Designing a minibinder for a phage integrase

The target is a phage integrase from Actinobacillus minor, possibly just one domain of it. Its site consists of exposed β-strands and an adjoining lysine-rich loop.

Target sequence: MKIKNAKPKAKDYSLFDGYNLHLLIKPNNSKLWKFIYQSPETGKRIKLSLGKYPFKTLTEAREEARNYYKLLSDGICPKTHLE

Starting 91-residue binder: SNSDLELVVDLFGGYAYIPFEERREAERYARALRAAFPNIPMEIIRRGELFDLYFFFPKGASDDAILDYAERILNVVLRVDREVEAERRLQ

A model of the two together, with the target as the first chain:
């Protein structure tokens, strides 16, 4: 994923990196890591904030996303698990 | 609200999509986007309670070309957002 070349645009957009990991790019050039999934309990779309690029690196964000993805594969809602 | 619409771009997969909560909303945006981009295949694909409007970019398109398409798509989306908001205020 070529994060350094991702320029801000007129609206929010995100770059998908697999394992439900997204890099949200805002018009003000903020770049926020998101883990986005459908709740196994409610069916609703949930967006977890994982931190801000570049303070949270791609490697760190991928590791967190893989951990949450494993919870989902086990039927565990990541948001509920954190609480 | 339509202001929460987010274009998701998969550079590796060569596609993008916008998730909508209602089919008629996805269809409204699709009409404007198909008119603006007649050569980009688009589909509305149901995903649980969501309706994703997909855009399939030419095979082999560079990352820069895909991101340029994304920018142009977002400009059309912004125009439709303004039209929807204006209609709401008249009701």
């Amino acid at each position: 994923m070529k994060i350094k070349n991702a320029k801000p645009k007129a609206k929010d957009y995100s770059l998908f990196d697999g394992y439900n990991l997204h890099l949200l790019i805002k018009p003000n050039n903020s770049k926020l890591w998101k883990f986005i999934y459908q709740s196994p309990e409610t069916g609703k779309r949930i967006k977890l904030s994982l931190g801000k690029y570049p303070f949270k690196t791609l490697t760190e964000a991928r590791e967190e996303a893989r951990n949450y993805y494993k919870l989902l594969s086990d039927g565990i809602c990541p948001k509920t698990h954190l609480e | 609200s339509n202001s929460d619409l987010e274009l998701v771009v998969d550079l590796f997969g060569g596609y993008a999509y916008i998730p909508f909560e209602e089919r008629r909303e996805a269809e409204r945006y699709a009409r404007a986007l198909r008119a603006a981009f007649p050569n980009i295949p688009m589909e509305i694909i149901r995903r649980g309670e969501l309706f994703d409007l997909y855009f399939f970019f030419p095979k082999g398109a560079s990352d820069d070309a895909i991101l340029d398409y994304a920018e142009r798509i977002l400009n059309v989306v912004l125009r439709v957002d303004r039209e929807v908001e204006a209609e709401r205020r008249l009701q």

The binder's first strand pairs with the target backbone at S14 and F16, while its second helix lies against target K9, K11 and Y13. All structures and binding effects here are computed, not measured. Each mutant is made from, and compared with, the incumbent, the best design so far.

1. Is V8F with E49D and A65E a neutral change for binding? Prediction: No, it is highly detrimental. Binder V8, in the first strand, rests against target H22 in the incumbent, while loop residue E49 and helix residue A65 make no lasting contact. The mutant cannot be placed reliably on the target, so contacts offer no explanation.

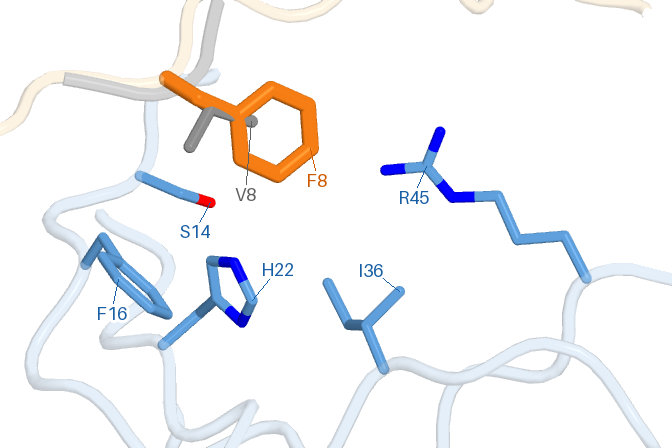
V8F near target S14, H22 and I36, with the old side chain gray, the new one orange and target residues blue. The close-ups each come from a single predicted structure, whose polar contacts are dashed; only those that persist from model to model count as bonds in the text.

2. Does L67I with E71D and L74Y favour or disfavour binding? Prediction: It strongly disfavours binding. All three original residues line the binder's second helix and touch target K9, with L74 also reaching K11 and Y13. No dependable complex emerges. Reshaping this whole face may spoil its fit to the loop.

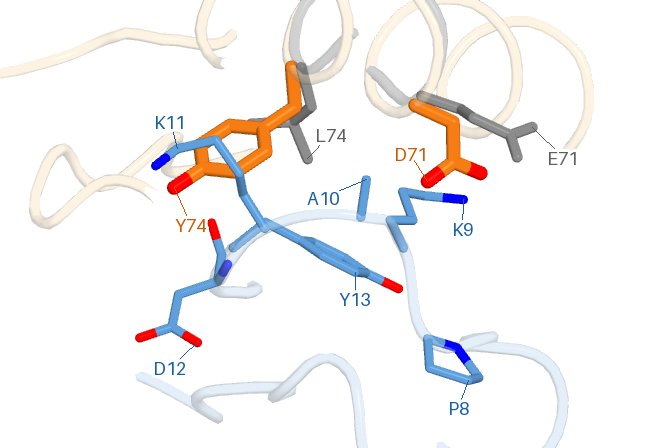
L74Y and E71D overlaid on the earlier pose, near target K9, K11 and Y13.

3. How does L67F with E71D and V77I change affinity? Prediction: It probably lowers it sharply. The same helix is altered, where binder L67 and E71 meet target K9 and V77 meets K11. The binding mode becomes uncertain. E71D recurs from mutant 2, but is not isolated in either.

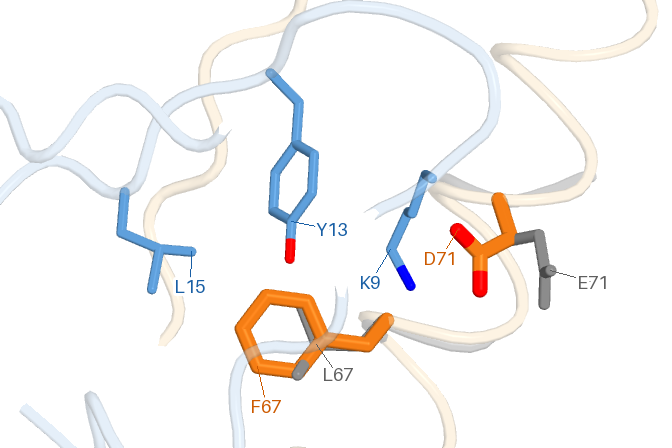
L67F and E71D overlaid on the earlier pose, near target K9, Y13 and L15.

4. How does L7Q with V9A and L67I look for binding? Prediction: Very poor. Binder L7 and V9 supply the backbone pairing, V9 also touches target L15, and L67 holds target K9. No convincing arrangement is found. Alanine favours strands less than valine does, which may undermine the pairing.

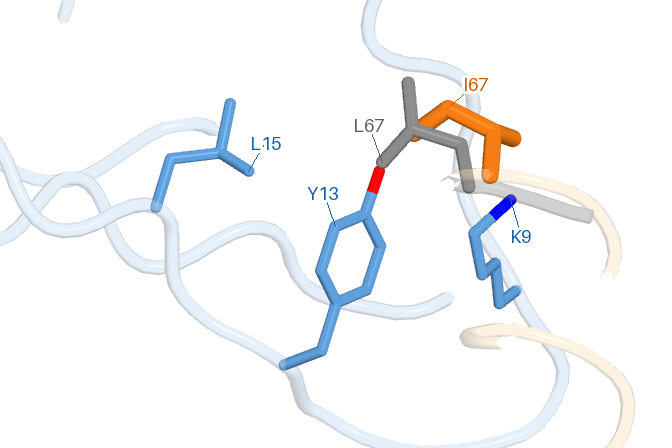
L67I overlaid on the earlier pose, near target K9, Y13 and L15.

5. Should I expect L50E with V77T and L78K to boost binding? Prediction: Yes, a boost is likely. In the binder's fourth strand, L50 only grazes target R45, whereas E50 lies against it and forms a salt bridge. On the second helix, T77 trades packing for a hydrogen bond to target K11, and K78 keeps leucine's contact there, presumably through its long carbon chain. The credit cannot be divided, and all three swaps enter the incumbent.

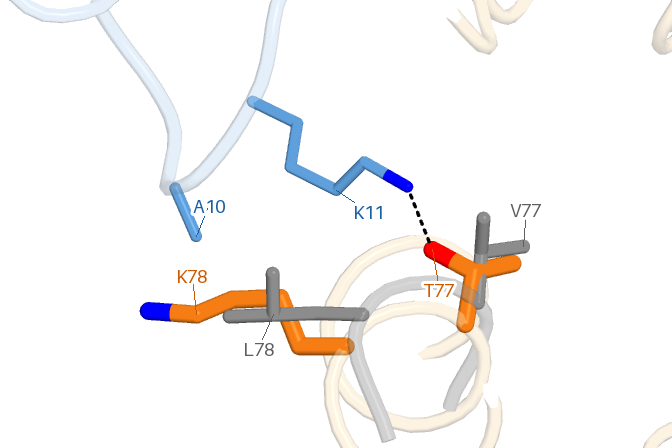
L78K and V77T beside target A10 and K11.

6. Is N2Q with D10I and K78D deleterious to binding? Prediction: Yes, deleterious. Binder position 2 stays free of the target, and I10 touches target F16 as D10 does. D78 nearly loses target K11, suggesting that reach matters more here than opposite charge. Elsewhere, binder F12 gains target F16 and V8 loses H22.

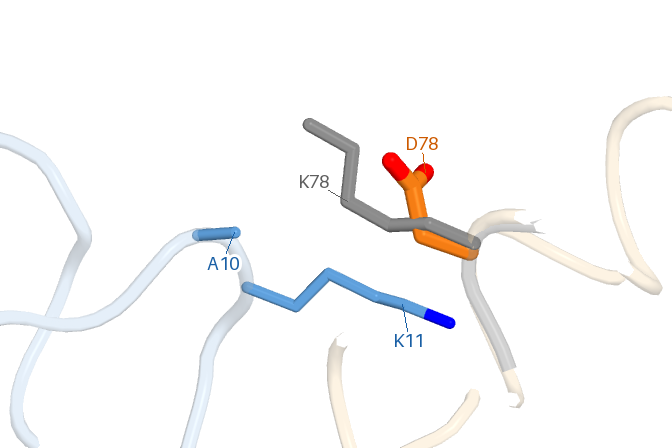
K78D beside target A10 and K11.

7. Is L5I with E50D and L67Q neutral for binding? Prediction: No, it is very detrimental. The binder sits differently, with Q67 against target G18 and Y19 instead of K9. D50 keeps the bridge to target R45, and loop residue 5 loses its faint contacts. Leucine at 67 may help position the helix.

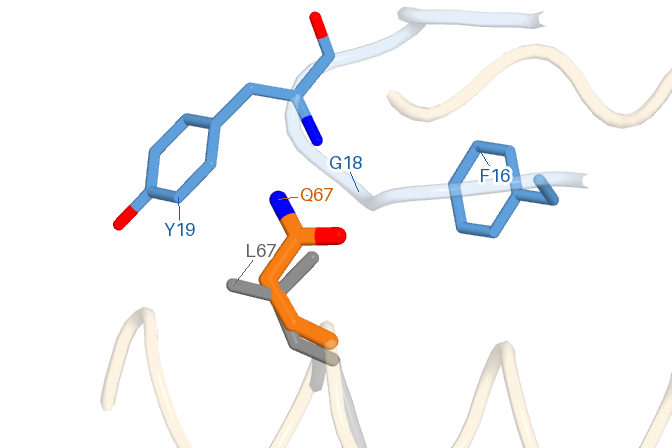
L67Q with target F16, G18 and Y19, the old binder overlaid on the new pose.

8. Does N2D with V9Y and G48F favour or disfavour binding? Prediction: It heavily disfavours binding. Binder Y9 retains the strand pairing but leaves target L15 for K9 and Y13. Loop residue F48 adds contacts with target Y37, Q38 and R45, while D2 makes none. Binder D52 gains a bridge to R45, and V8 loses H22. Tyrosine may be too bulky for valine's place against L15.

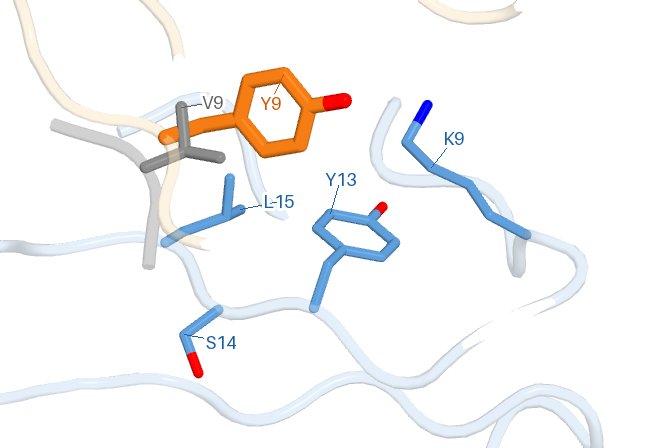
V9Y among target K9, Y13, S14 and L15.

9. How does R47Q with E50L change affinity? Prediction: It probably raises it. Binder position 47, in the third strand, has no lasting contact either way. Restored L50 lies against target R45 without the salt bridge, so that bridge appears dispensable, and binder E6 gains contact with target D12. Removing an arginine might suit this positively charged site, but the contacts do not settle it. Both swaps carry forward.

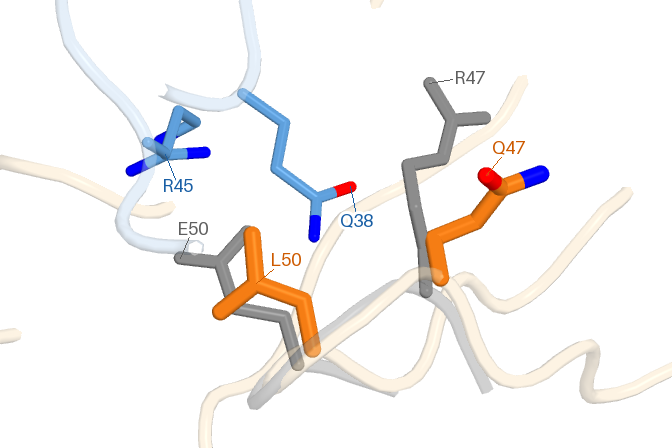
E50L and R47Q near target Q38 and R45.

10. How does D4W with E6F and V8K look for binding? Prediction: Poor, with a steep decline. In the incumbent, binder E6 hydrogen-bonds to target S14 and bridges to K47, D4 brushes R45 and K47, and V8 touches H22. The mutant has no reliable placement. Removing two acids and adding a lysine plausibly works against a basic surface.

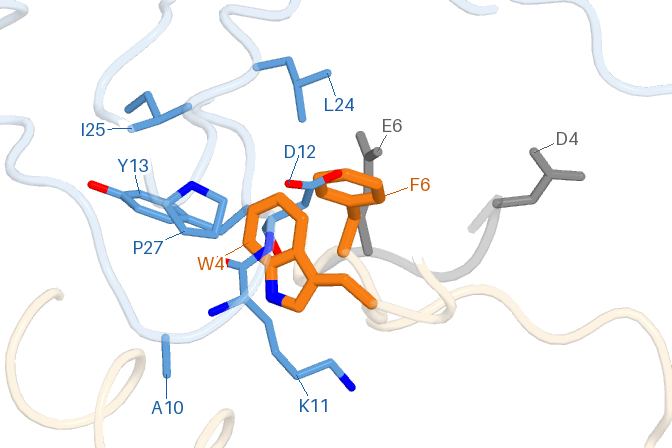
E6F and D4W overlaid on the earlier pose, near target D12, Y13 and L24.

11. Should I expect P19A with D63E and T77V to boost binding? Prediction: No, expect little change. Binder V77 packs against target K11 in place of threonine's hydrogen bond, suggesting either will serve. Positions 19 and 63 remain peripheral. Binder D52 gains target R45 while V8 loses H22, and the incumbent stays.

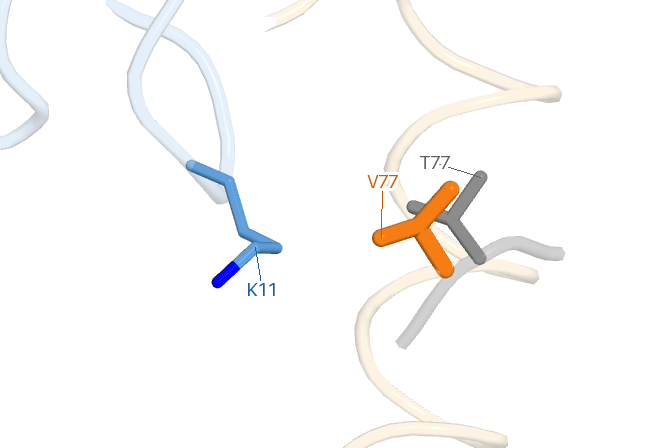
T77V beside target K11.

12. Is Y17H with T77I deleterious to binding? Prediction: Yes, severely. Binder I77 replaces the hydrogen bond to target K11 with packing, and H17, in the second strand, loses a marginal contact with target H22. These small changes hardly explain the drop. Isoleucine may be too large, or Y17 may support the fold.

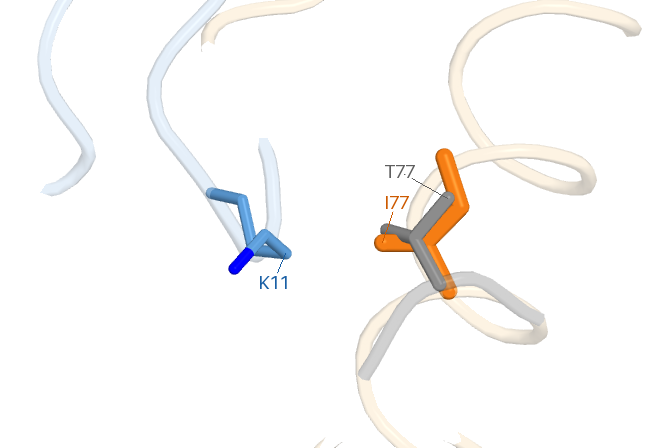
T77I beside target K11.

13. Is S3A with L74Q and N75I neutral for binding? Prediction: No, it is strongly detrimental. Binder L74 spans target K9, K11 and Y13, whereas Q74 keeps only K11 and adds a hydrogen bond to the D12 backbone. Positions 3 and 75 lose slight contacts, and binder E6 leaves D12. The new bond seems a poor trade for hydrophobic packing.

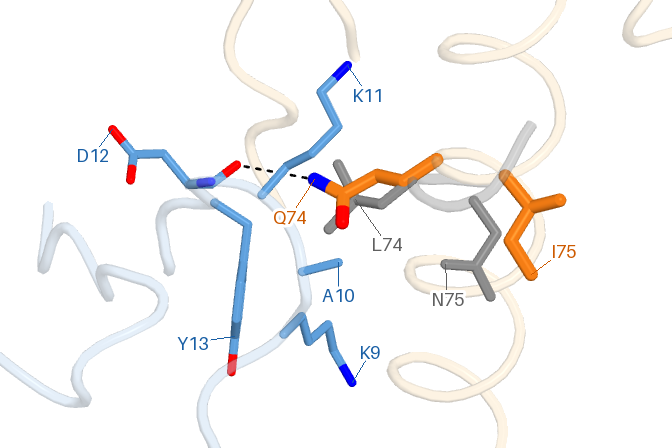
L74Q and N75I beside target K9, K11, D12 and Y13.

14. Does E71Y with N75V favour or disfavour binding? Prediction: It greatly disfavours binding. On the incumbent's second helix, E71 lies along target K9 and N75 skims A10. No trustworthy complex results. Losing an acid beside lysine could contribute, as could valine's low helix propensity.

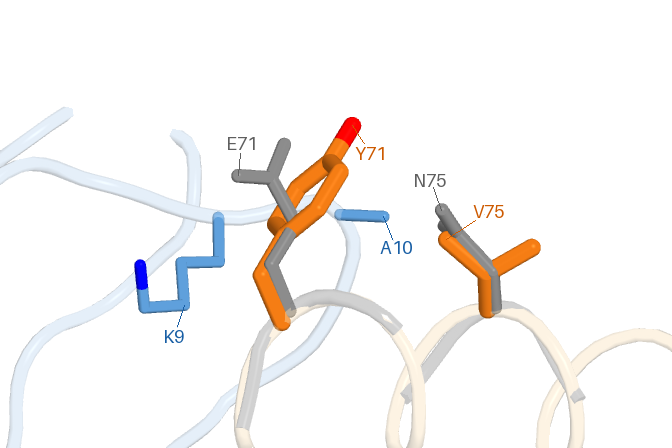
E71Y and N75V overlaid on the earlier pose, near target K9 and A10.

15. How does D10G with Q47N and E71D change affinity? Prediction: It probably lowers it substantially. Binder D71 adds a salt bridge to target K9, but G10 almost loses target F16, and N47 stays out of contact. Binder L11 gains backbone bonds to target M1 and F16, while L74 loses Y13 and E6 loses D12. Glycine may loosen the first strand, though all three E71D mutants also fare badly.

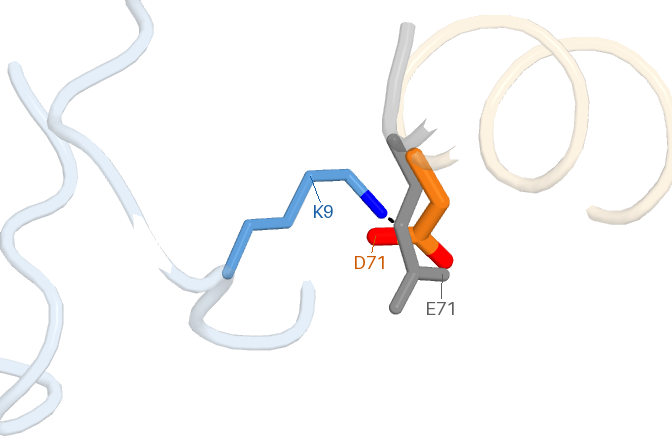
E71D beside target K9.

16. How does E49D with A65E look for binding? Prediction: Unremarkable, with binding about the same. Binder D49 turns a glancing loop contact into a salt bridge with target K44, D52 bridges to R45, and E65 touches nothing consistently. These peripheral bridges may be too exposed to water to add much. The incumbent stays.

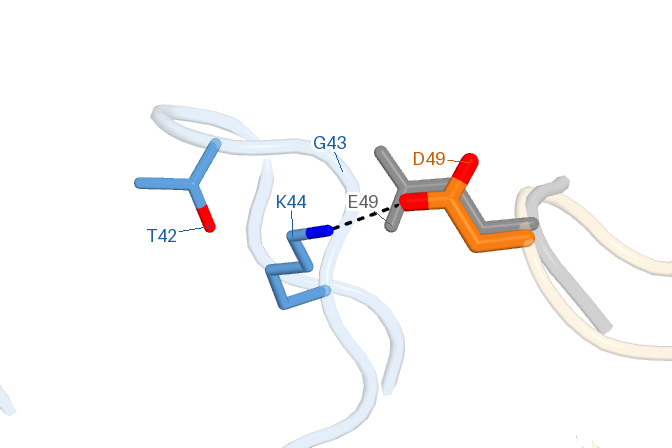
E49D near target T42, G43 and K44.

17. Should I expect V8F with E25D and T77V to boost binding? Prediction: Yes, a boost is likely. Binder F8 covers target S14, H22 and I36, where valine reaches only H22. V77 returns to packing against target K11, and D25, in the first helix, stays off the interface. Binder L7 gains a backbone bond to target D12, A70 gains K9, and D52 bridges to R45. The aromatic ring is the likeliest contributor, although V8F also appears in mutant 1, so context seems to matter. All three swaps are kept.

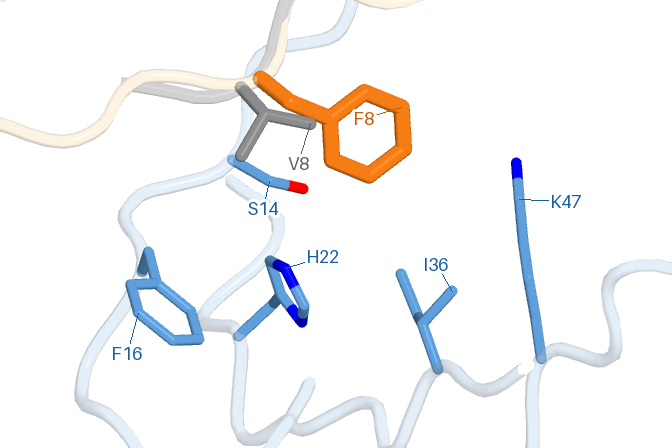
V8F among target S14, F16, H22 and I36.

18. Is E43R with E49D and G60S deleterious to binding? Prediction: No, it is roughly neutral. Binder positions 43 and 60 remain away from the target. The shorter D49 largely withdraws from target K44, and binder L11 loses L15, at no evident cost. The incumbent stays.

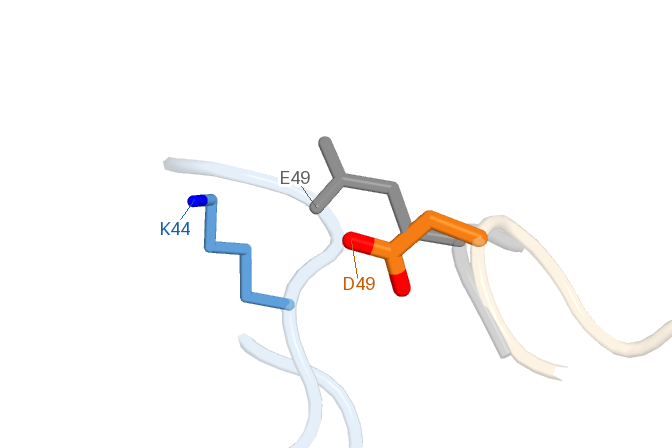
E49D near target K44.

19. Is L7A with V77A neutral for binding? Prediction: No, it is highly detrimental. In the incumbent, the backbone of binder L7 bonds to target D12 and S14, and V77 rests on K11. The mutant finds no dependable binding mode. Alanine can make the same backbone bonds, so leucine's side chain may brace the strand, or position 77 may need more bulk.

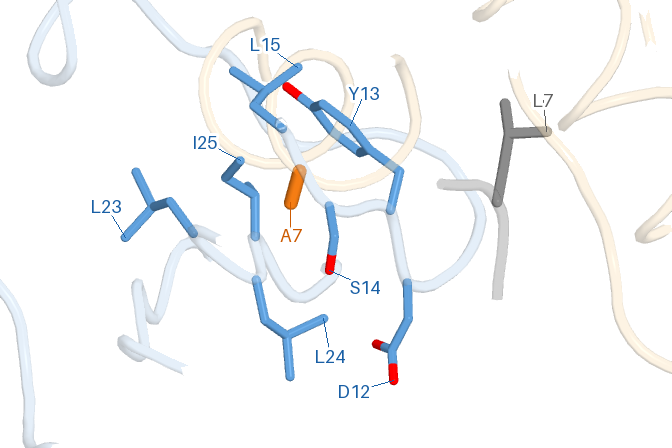
L7A overlaid on the earlier pose, near target D12, Y13 and S14.

The best design is mutant 17, with V8F, E25D, R47Q and L78K relative to the start. It is predicted to bind far better than the starting design, through a confidently modelled interface.

Final sequence: SNSDLELFVDLFGGYAYIPFEERRDAERYARALRAAFPNIPMEIIRQGELFDLYFFFPKGASDDAILDYAERILNVVKRVDREVEAERRLQ

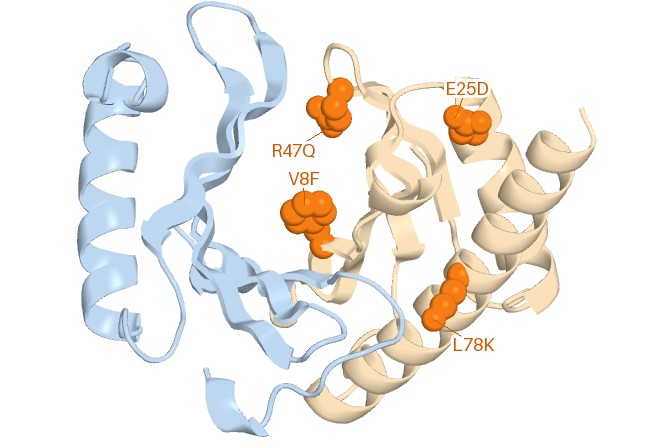
The final complex, with the target pale blue, the binder pale orange and changed side chains as orange spheres.

For this target, the predictions favour a binder strand paired with the target backbone at D12, S14 and F16. Binder L7 and V9 carry that pairing, an aromatic residue at 8 can cover target H22 and I36, and glutamate at 6 meets target S14 and K47. Against the target's K9 and K11 loop, they favour a helix with leucines at 67 and 74, glutamate at 71, valine or threonine at 77, a long side chain at 78, and D81 bridging to K11.

Since swaps always come in groups, the cautions are inferences. The predictions argue against trimming binder positions 7, 9 or 10, placing tyrosine at 9, replacing 67, 71 or 74, and shortening 78. Added salt bridges to target K9, K44 or R45 bring no consistent predicted gain, so preserving the strand pairing and close packing comes first.